# A minibinder on the surface of an SMI1/KNR4 protein

The starting design was an 82-residue minibinder that laid its second helix and second strand against the target, an SMI1/KNR4 family protein from Pseudomonadota. All structures and outcomes here were computed, with binding judged from modelled interfaces and never measured.

Target sequence: MWKSLVEGLGKECRFETQANNSEIAVAEAKLNVVLPDALKACLLESNGIFGEYDLGLVWSIERIISTNIEFRESTEFSELYMPFDSMLFFADAGNGDQFFFPLQSSKVRRNDVFVWSHEDDSRNWVAPSMQKYIEWWVSGKINV

Starting binder: GKKEAKEFVTVEVRVPKSWSADEILEEMLSAAKEKGELDEGEVEELEERFEDLAEWVKESIKGWSKKSPVSPLTLSFEYEVN

This is the structural model for those sequences.
């Protein structure tokens, strides 16, 4: 489903070997979250989806783990930005901004996609679902 | 889809650190009402959705200890217009 969605949009993207359920369980444990079903399904088809210059349209599970831990634990970020504990980052915007799902009580309750701006710490809605995020990002409807 | 894609309206709010979830919700609803001609049913649907987002926003700013007492947090969020 997810690979064919991206292929059907006609954008040149690179896929990777699929993640497995064990790797997903490790990520959920390390991040203390329940990953949204759409993200899990995407990772089980391809462990990340990458555009030009390896831009992460969807990060690998390894990148999701490392980036979210860095954001939550960085003392430098804690002095500049509001806490990131309520966010699950999963993709790059290509300019330092990053896309995320809102977290409430360690899970994604609404599947809306937001973008975090590194310039002013704003948290802005960009899509009503991961599917629309992919479609709108590839078509250029999402502006960051 | 066969039905014309529903129009989405993006609302932007600035949220002071001191606001309660109820105050955040009221600002989000006020901003949405200013952007659209909404009937009572549409307002009720937005209220339910925005209640979740307002709680999320309040959770996001918990523990914030920035120099300024007013959060510079800017939110945009979307609602469907019928």

On the binder's helix, Trp56 nestled among target Phe100, Pro102, Gln104, Phe114 and Arg123, and hydrogen-bonded to the backbone of target Ser86. Binder Arg49 and Asp52 faced a charged patch around target Arg110 and Asp112, while binder Ile61 and Trp64 covered target Met82. On the strand, binder Ser76 hydrogen-bonded to the backbone of target Trp125.

Each round applied its swaps to the working design, the best one so far. Swaps always name binder residues.

## The second strand and its neighbours

Round 1 combined Ile61Leu and Leu75Phe, and predicted affinity was higher. Leu61, on the helix, kept isoleucine's contact with target Met82. On the strand, Leu75 had lacked a steady partner, whereas Phe75 lay against target Arg123, although binder Trp64 lost touch with target Tyr81. A flat ring suits an arginine side chain and may explain the gain, but neither swap was tested alone. Both entered the working design.

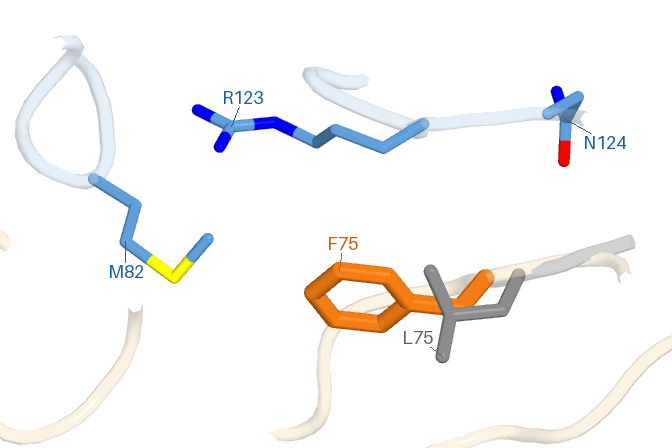
Leu75Phe near target Met82, Arg123 and Asn124, with the old side chain gray, the new one orange and target residues blue, as in all close-ups. Only one of the repeated predictions is pictured each time, with dashes for its possible hydrogen bonds; a bond that most other predictions lack is treated as absent in the text.

Round 2 tried Ser60Asp, Leu73Val and Phe77Tyr, and scored far below the working design. Asp60 kept serine's hydrogen bond to target Ser86 and added a salt bridge to target Arg123. However, Val73 gave up leucine's contacts with target Met82 and Asp121, Tyr77 found no lasting partner, and binder Asp52 lost its salt bridge to target Arg110. The new charge pair apparently could not offset these losses.

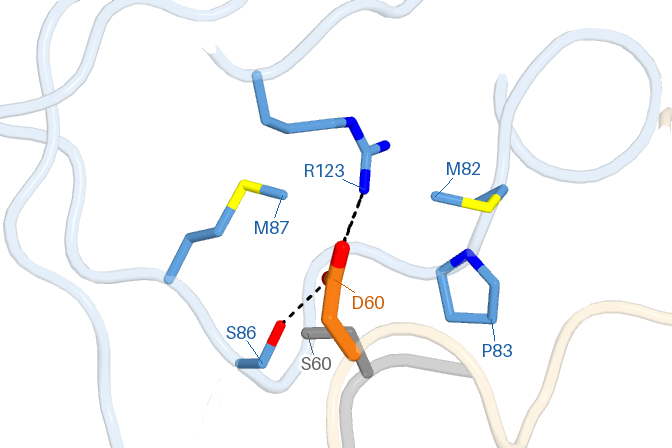
Ser60Asp beside target Met82, Pro83, Ser86, Met87 and Arg123.

In round 3, Lys67Tyr, Phe77Tyr and Glu78Leu were predicted to bind worse. In the binder's loop, Tyr67 hydrogen-bonded to the backbone of target Glu79 and Leu80, a region lysine had only grazed. Meanwhile Leu78 lost glutamate's contact with target Trp125, Tyr77 made no steady contact, and the bridge from binder Asp52 to target Arg110 broke again. Gains in the loop may have been outweighed elsewhere.

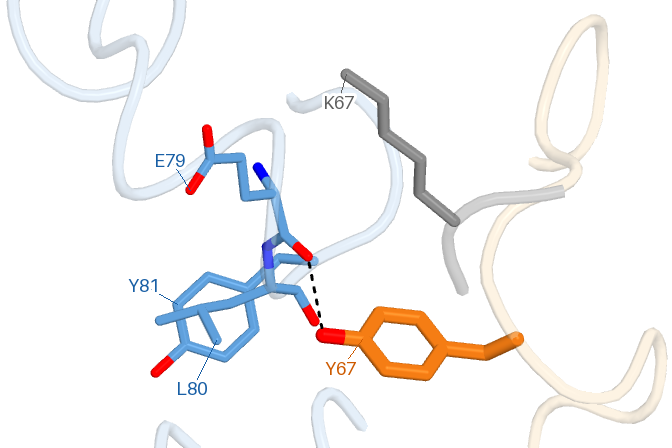
Lys67Tyr near target Glu79, Leu80 and Tyr81, with the old binder overlaid on the new pose.

Round 4 brought Leu29Met, Phe75Ile and Ser76Ala, which together were expected to hurt. Position 29, on the first helix, stayed out of the interface, and Ile75 touched target Phe114 instead of Arg123. Ser76 had formed backbone hydrogen bonds with target Arg123 and Trp125 and a hydrogen bond to target Asn124; Ala76 merely rested against Trp125. Binder Thr74 also lost its backbone bond to Arg123, suggesting that the pairing of binder and target strands had loosened.

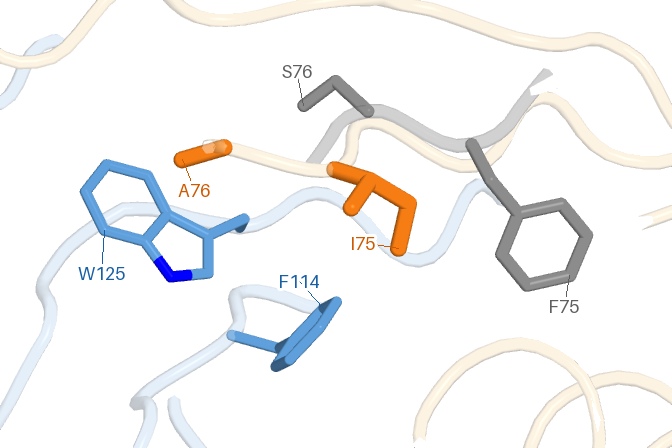
Ser76Ala and Phe75Ile by target Phe114 and Trp125, with the old binder overlaid on the new pose.

With Asp52Glu and Phe75Asp, round 5 had lower predicted affinity. Asp52 had formed salt bridges with target Arg109 and Arg110. The longer Glu52 lost them despite carrying the same charge, though it still touched Arg110 and made a backbone hydrogen bond to target Gln104. Asp75 only brushed target Arg123, so a complementary charge appeared to be a poor substitute for the ring's broad contact.

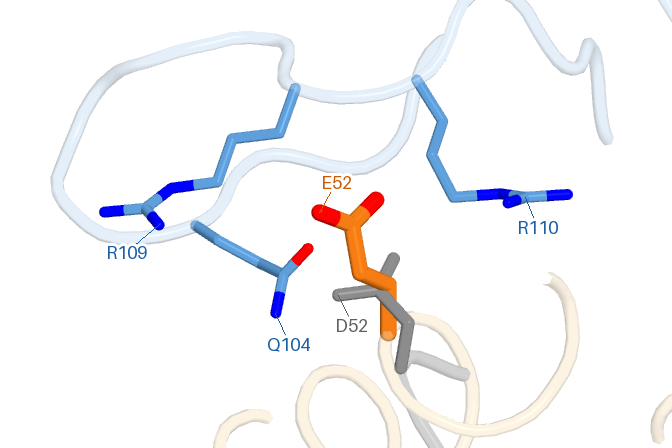
Asp52Glu beside target Gln104, Arg109 and Arg110.

## The aromatic patch around target Trp125

The swaps of round 6, Phe8Asp, Thr74Val and Phe75Leu, were predicted to destabilize the complex. Phe8, on the binder's first strand, had covered target Trp125, Pro128 and Trp136. Asp8 abandoned them for a salt bridge to target Lys141. Since Val74 and Leu75 both kept their predecessors' contacts with target Arg123, uncovering this hydrophobic patch was the likeliest cost.

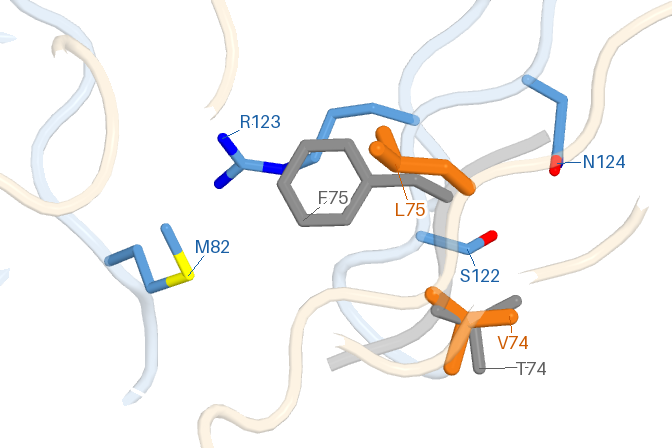
Thr74Val and Phe75Leu near target Met82, Ser122, Arg123 and Asn124.

Round 7 made Phe8Met, Ser76Ala and Phe77Gly, and scored below the working design. Flexible Met8 still reached target Trp125 and Pro128 but missed Trp136. Ala76 again lacked serine's hydrogen bonds, and Gly77 lost phenylalanine's faint contacts with target Phe114 and Trp125. Each change thinned this side of the interface, so the blame could not be placed on one.

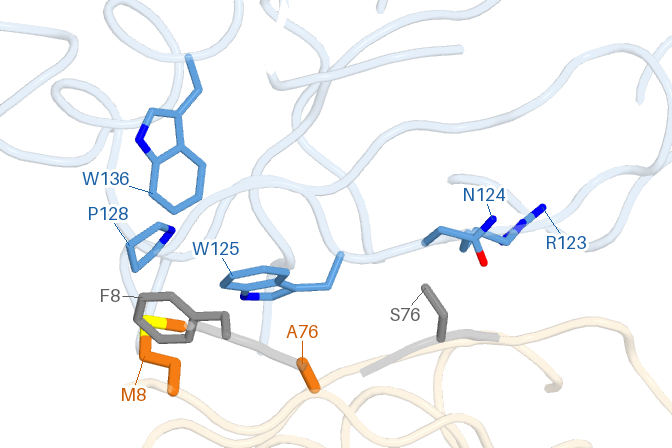
Phe8Met and Ser76Ala with target Arg123, Asn124, Trp125, Pro128 and Trp136.

## The helix and the strand beside it

Round 8, with Leu53Glu, Trp56Thr and Ser76Leu, was predicted to bind far worse. The variant could not be placed reliably on the target, leaving only the old contacts to reason from. Leu53 had leaned on target Arg110, Ser76 had paired with the target strand, and Trp56 had filled the pocket by target Phe100, Pro102 and Phe114. Threonine is probably much too small for that space.

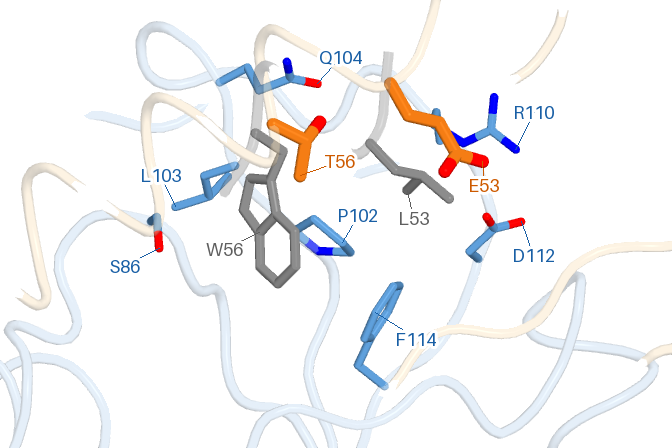
Trp56Thr and Leu53Glu overlaid on the earlier pose, near target Ser86, Pro102, Gln104, Arg110 and Phe114.

Predicted affinity was also far lower for round 9's Trp56His, Leu73Val and Glu78Arg. Again the binder's position was uncertain. Histidine can donate a hydrogen bond, as Trp56 did to target Ser86, but offers much less hydrophobic surface. The other swaps removed side chains that had touched target Met82, Asp121 and Trp125, and may have shared the cost.

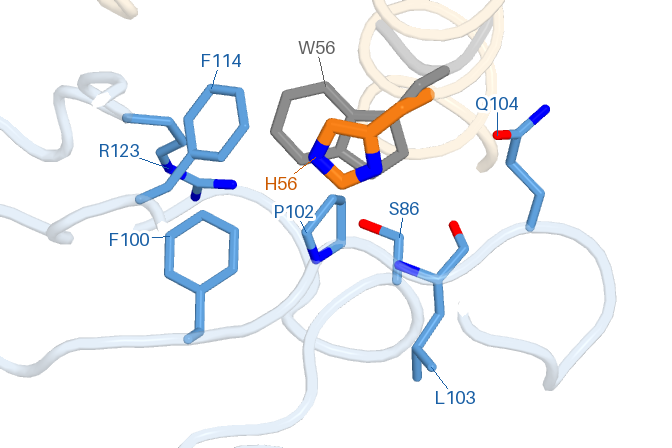
Trp56His among target Ser86, Phe100, Pro102, Gln104, Phe114 and Arg123.

Round 10 introduced Glu55Asp, Leu73Tyr and Phe77Tyr, a set expected to hurt. Positions 55 and 77 remained marginal to the interface. Tyr73 kept target Met82 and exchanged target Asp121 for contact and a hydrogen bond with target Arg123. Binder Phe8, however, slipped off target Trp125. That loss may have mattered, but the contacts gave no clear explanation.

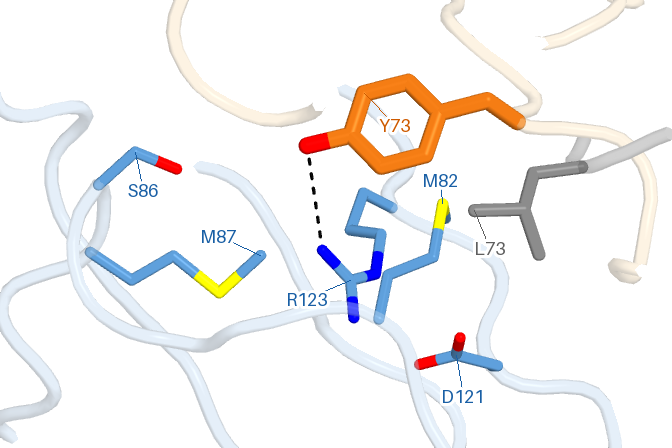
Leu73Tyr near target Met82, Ser86, Met87, Asp121 and Arg123.

In round 11, Asp52Ser and Leu73Phe left predicted affinity about the same, and neither was kept. Ser52 traded the salt bridges to target Arg109 and Arg110 for hydrogen bonds to target Gln104. Phe73 retained target Met82 but not Asp121. Either both swaps were nearly neutral or their effects cancelled.

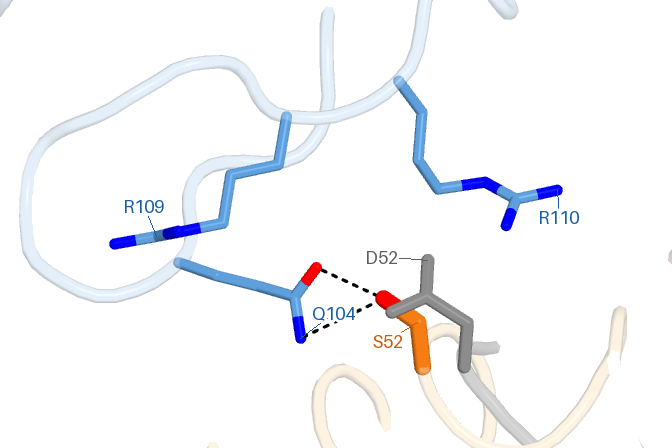
Asp52Ser beside target Gln104, Arg109 and Arg110.

Round 12 tested Trp56Met, Ser60Arg and Ser76Trp, and scored far below the working design. No dependable binding position emerged. Methionine is hydrophobic, but lacks the broad ring and hydrogen-bond donor of Trp56. Bulky side chains also displaced the serines that had bonded to target Ser86 and the target strand, adding other plausible causes.

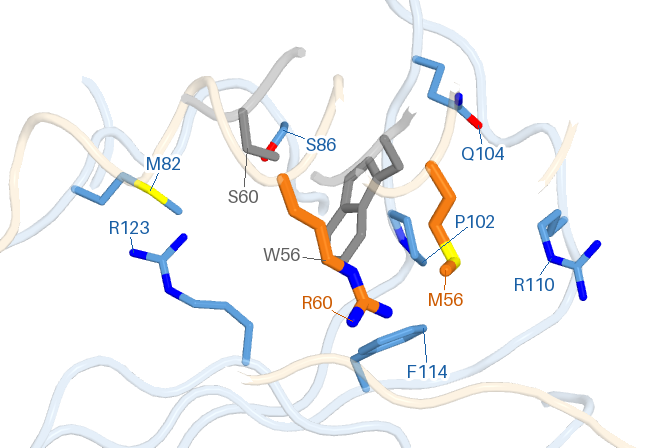
Trp56Met and Ser60Arg overlaid on the earlier pose, near target Met82, Ser86, Pro102, Gln104, Phe114 and Arg123.

## The strand edge and the target's loops

Round 13 combined Lys3Gly, Pro72Ile and Leu73Phe, and was predicted to bind better. Position 3 had no steady target contact before or after. Pro72 had none either, but Ile72 touched target Ser122 and made a backbone hydrogen bond with target Arg123. Phe73 lay against target Met82 and Arg123, binder Ser71 reached Met82, and binder Thr74 bonded to the backbone of target Trp125.

Proline lacks a backbone NH, so replacing it plausibly let the strands pair in a new alignment. Leu73Phe had brought no net gain in round 11, though with a different companion swap. All three swaps joined the working design.

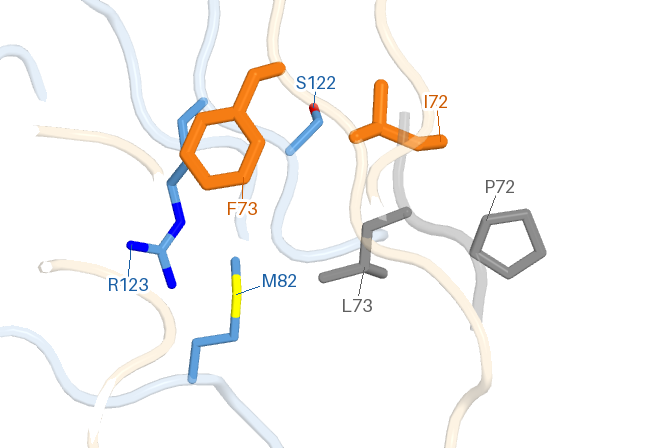
Leu73Phe and Pro72Ile by target Met82, Ser122 and Arg123, with the old binder overlaid on the new pose.

For round 14, Asp52Trp and Leu53Asp gave lower predicted affinity. Trp52 kept a backbone hydrogen bond to target Gln104 but lost the additional bond that aspartate made there in the new working design. Asp53 replaced leucine's nonpolar contact with target Arg110 by a salt bridge. An exposed charge pair competes with water and may have been worth less than the packing it displaced.

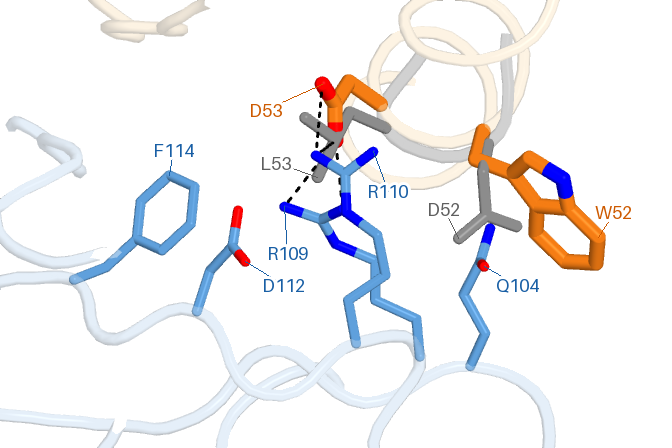
Asp52Trp and Leu53Asp near target Gln104, Arg109, Arg110, Asp112 and Phe114.

Arg49Leu and Trp64Leu, in round 15, were expected to hurt greatly. Leu49 made firmer contact with target Arg110 than arginine had, and Leu64 still touched target Met82 and Pro83, albeit with a smaller side chain. The losses lay elsewhere: binder Phe8 left target Pro128, binder Leu53 left Arg110, and binder Thr74 lost its bond to target Trp125. The whole binder may have shifted.

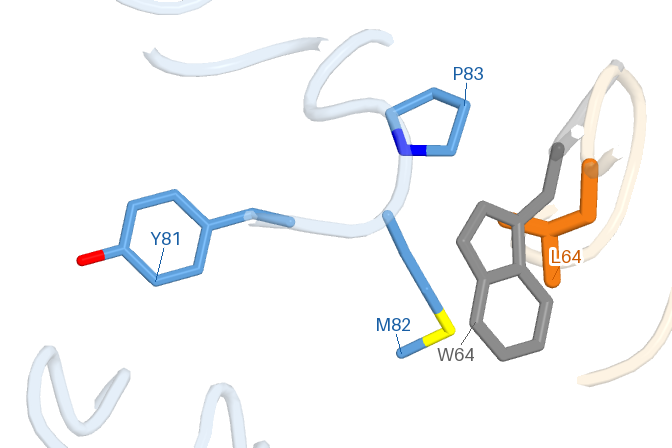
Trp64Leu against target Tyr81, Met82 and Pro83.

## The two ends of the paired strand

Round 16 paired Phe8Trp with Leu53Ile and scored far below the working design. Trp8 kept target Trp125, Pro128 and Trp136 and added Lys141, while Ile53 still touched target Arg110. Yet binder Leu61 lost target Met82, and binder Ile72 lost target Ser122 and its backbone bond to Arg123. Isoleucine, branched close to the backbone, suits a helix less well than leucine and might have disturbed the fit.

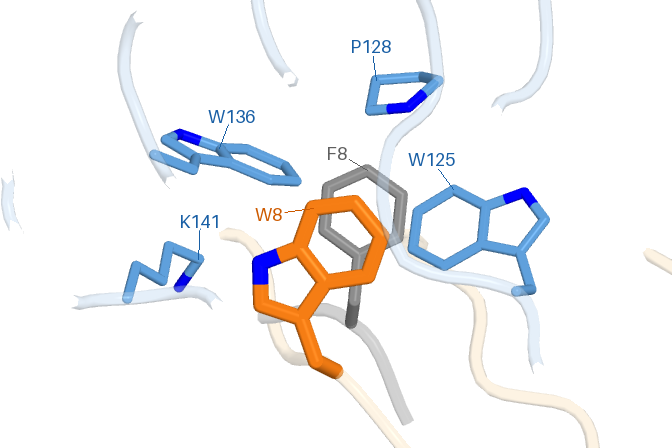
Phe8Trp among target Trp125, Pro128, Trp136 and Lys141.

Round 17's Glu59Pro and Ile72Met were predicted to destabilize the complex severely. The modelled placement was unreliable. Glu59 had no steady target contact, but proline there probably disrupted the helix carrying binder Trp56. Replacing Ile72, which had touched target Ser122 and paired with Arg123, could also have contributed.

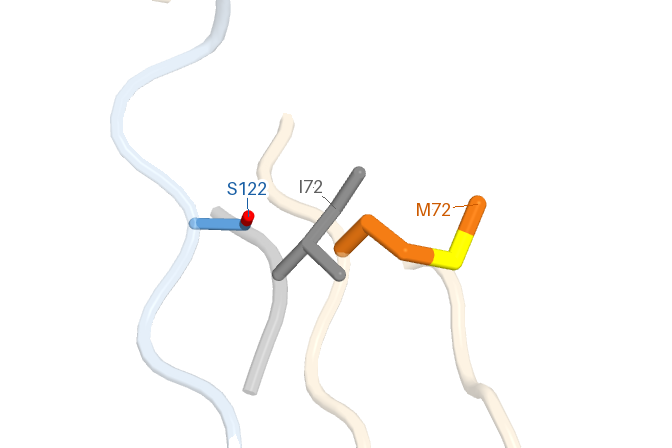
Ile72Met near target Ser122, overlaid on the earlier pose.

In round 18, Trp64Phe and Phe75Leu were predicted to bind far worse. Phe64 held target Met82 but no longer reached Pro83, while Leu75 kept the contact with target Phe114 that Phe75 now made. Binder Ile72 again came away from target Ser122 and Arg123. The larger rings may have helped to hold the strand's end in place.

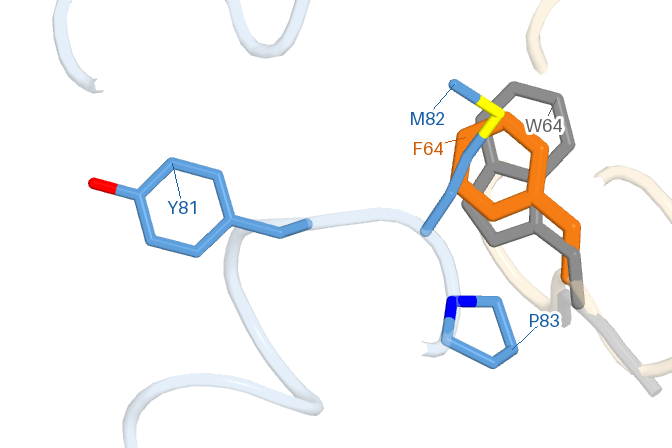
Trp64Phe beside target Tyr81, Met82 and Pro83.

Round 19 made Glu4Leu, Phe8Trp and Ser76Gly, and predicted affinity was higher. Position 4 stayed clear of the target, and Trp8 covered target Trp125, Pro128 and Trp136, as phenylalanine had. Gly76 only skimmed Trp125, but Ser76 had already lost its hydrogen bonds in the working design, so little was apparently given up. Binder Arg49 gained a salt bridge to target Asp112, and both it and binder Asp52 settled against target Arg110, though Asp52 lost a bond to target Gln104.

All three swaps were kept. The contrast with round 16 suggested that the value of Trp8 depended on the swaps accompanying it.

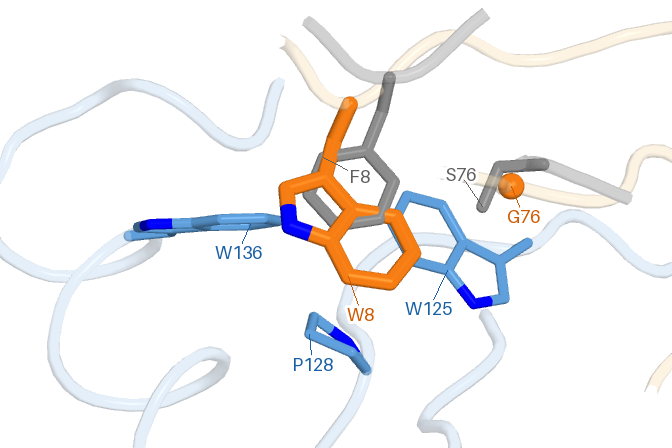
Phe8Trp and Ser76Gly by target Trp125, Pro128 and Trp136.

## The whole interface

The design from round 19 was the best overall and scored far above the start, with a confidently modelled interface. It carried Lys3Gly, Glu4Leu, Phe8Trp, Ile61Leu, Pro72Ile, Leu73Phe, Leu75Phe and Ser76Gly.

Final binder: GKGLAKEWVTVEVRVPKSWSADEILEEMLSAAKEKGELDEGEVEELEERFEDLAEWVKESLKGWSKKSPVSIFTFGFEYEVN

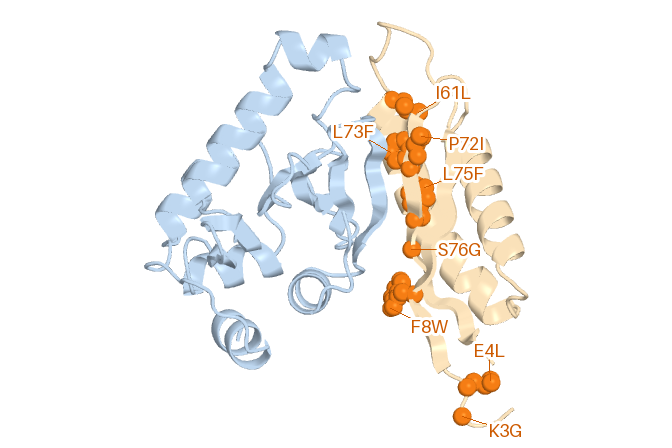
The final complex, with the target pale blue, the binder pale orange and side chains changed from the start as orange spheres.

The predictions favored large aromatic side chains on the binder: Trp56 in the pocket by target Phe100, Pro102 and Phe114, Trp64 over target Tyr81, Met82 and Pro83, and tryptophan or phenylalanine at position 8 over target Trp125, Pro128 and Trp136. Every variant replacing Trp56 or Trp64 scored far lower, though each carried other swaps too.

They also favored a binder strand paired with target Arg123 through Trp125. In the final design, Ile72 and Thr74 made the backbone bonds, with Thr74 taking over the role once held by Ser76. Phe73 lay against target Met82 and Arg123, and Phe75 against target Phe114. On the binder's helix, the preferred set was nonpolar Leu53 and Leu61, small polar Ser60 for target Ser86, and charged Arg49 and Asp52 for target Asp112, Arg109 and Arg110.

The predictions argued against shrinking the aromatic anchors, placing proline in the binding helix or the paired strand, and trading hydrophobic contact for a new salt bridge.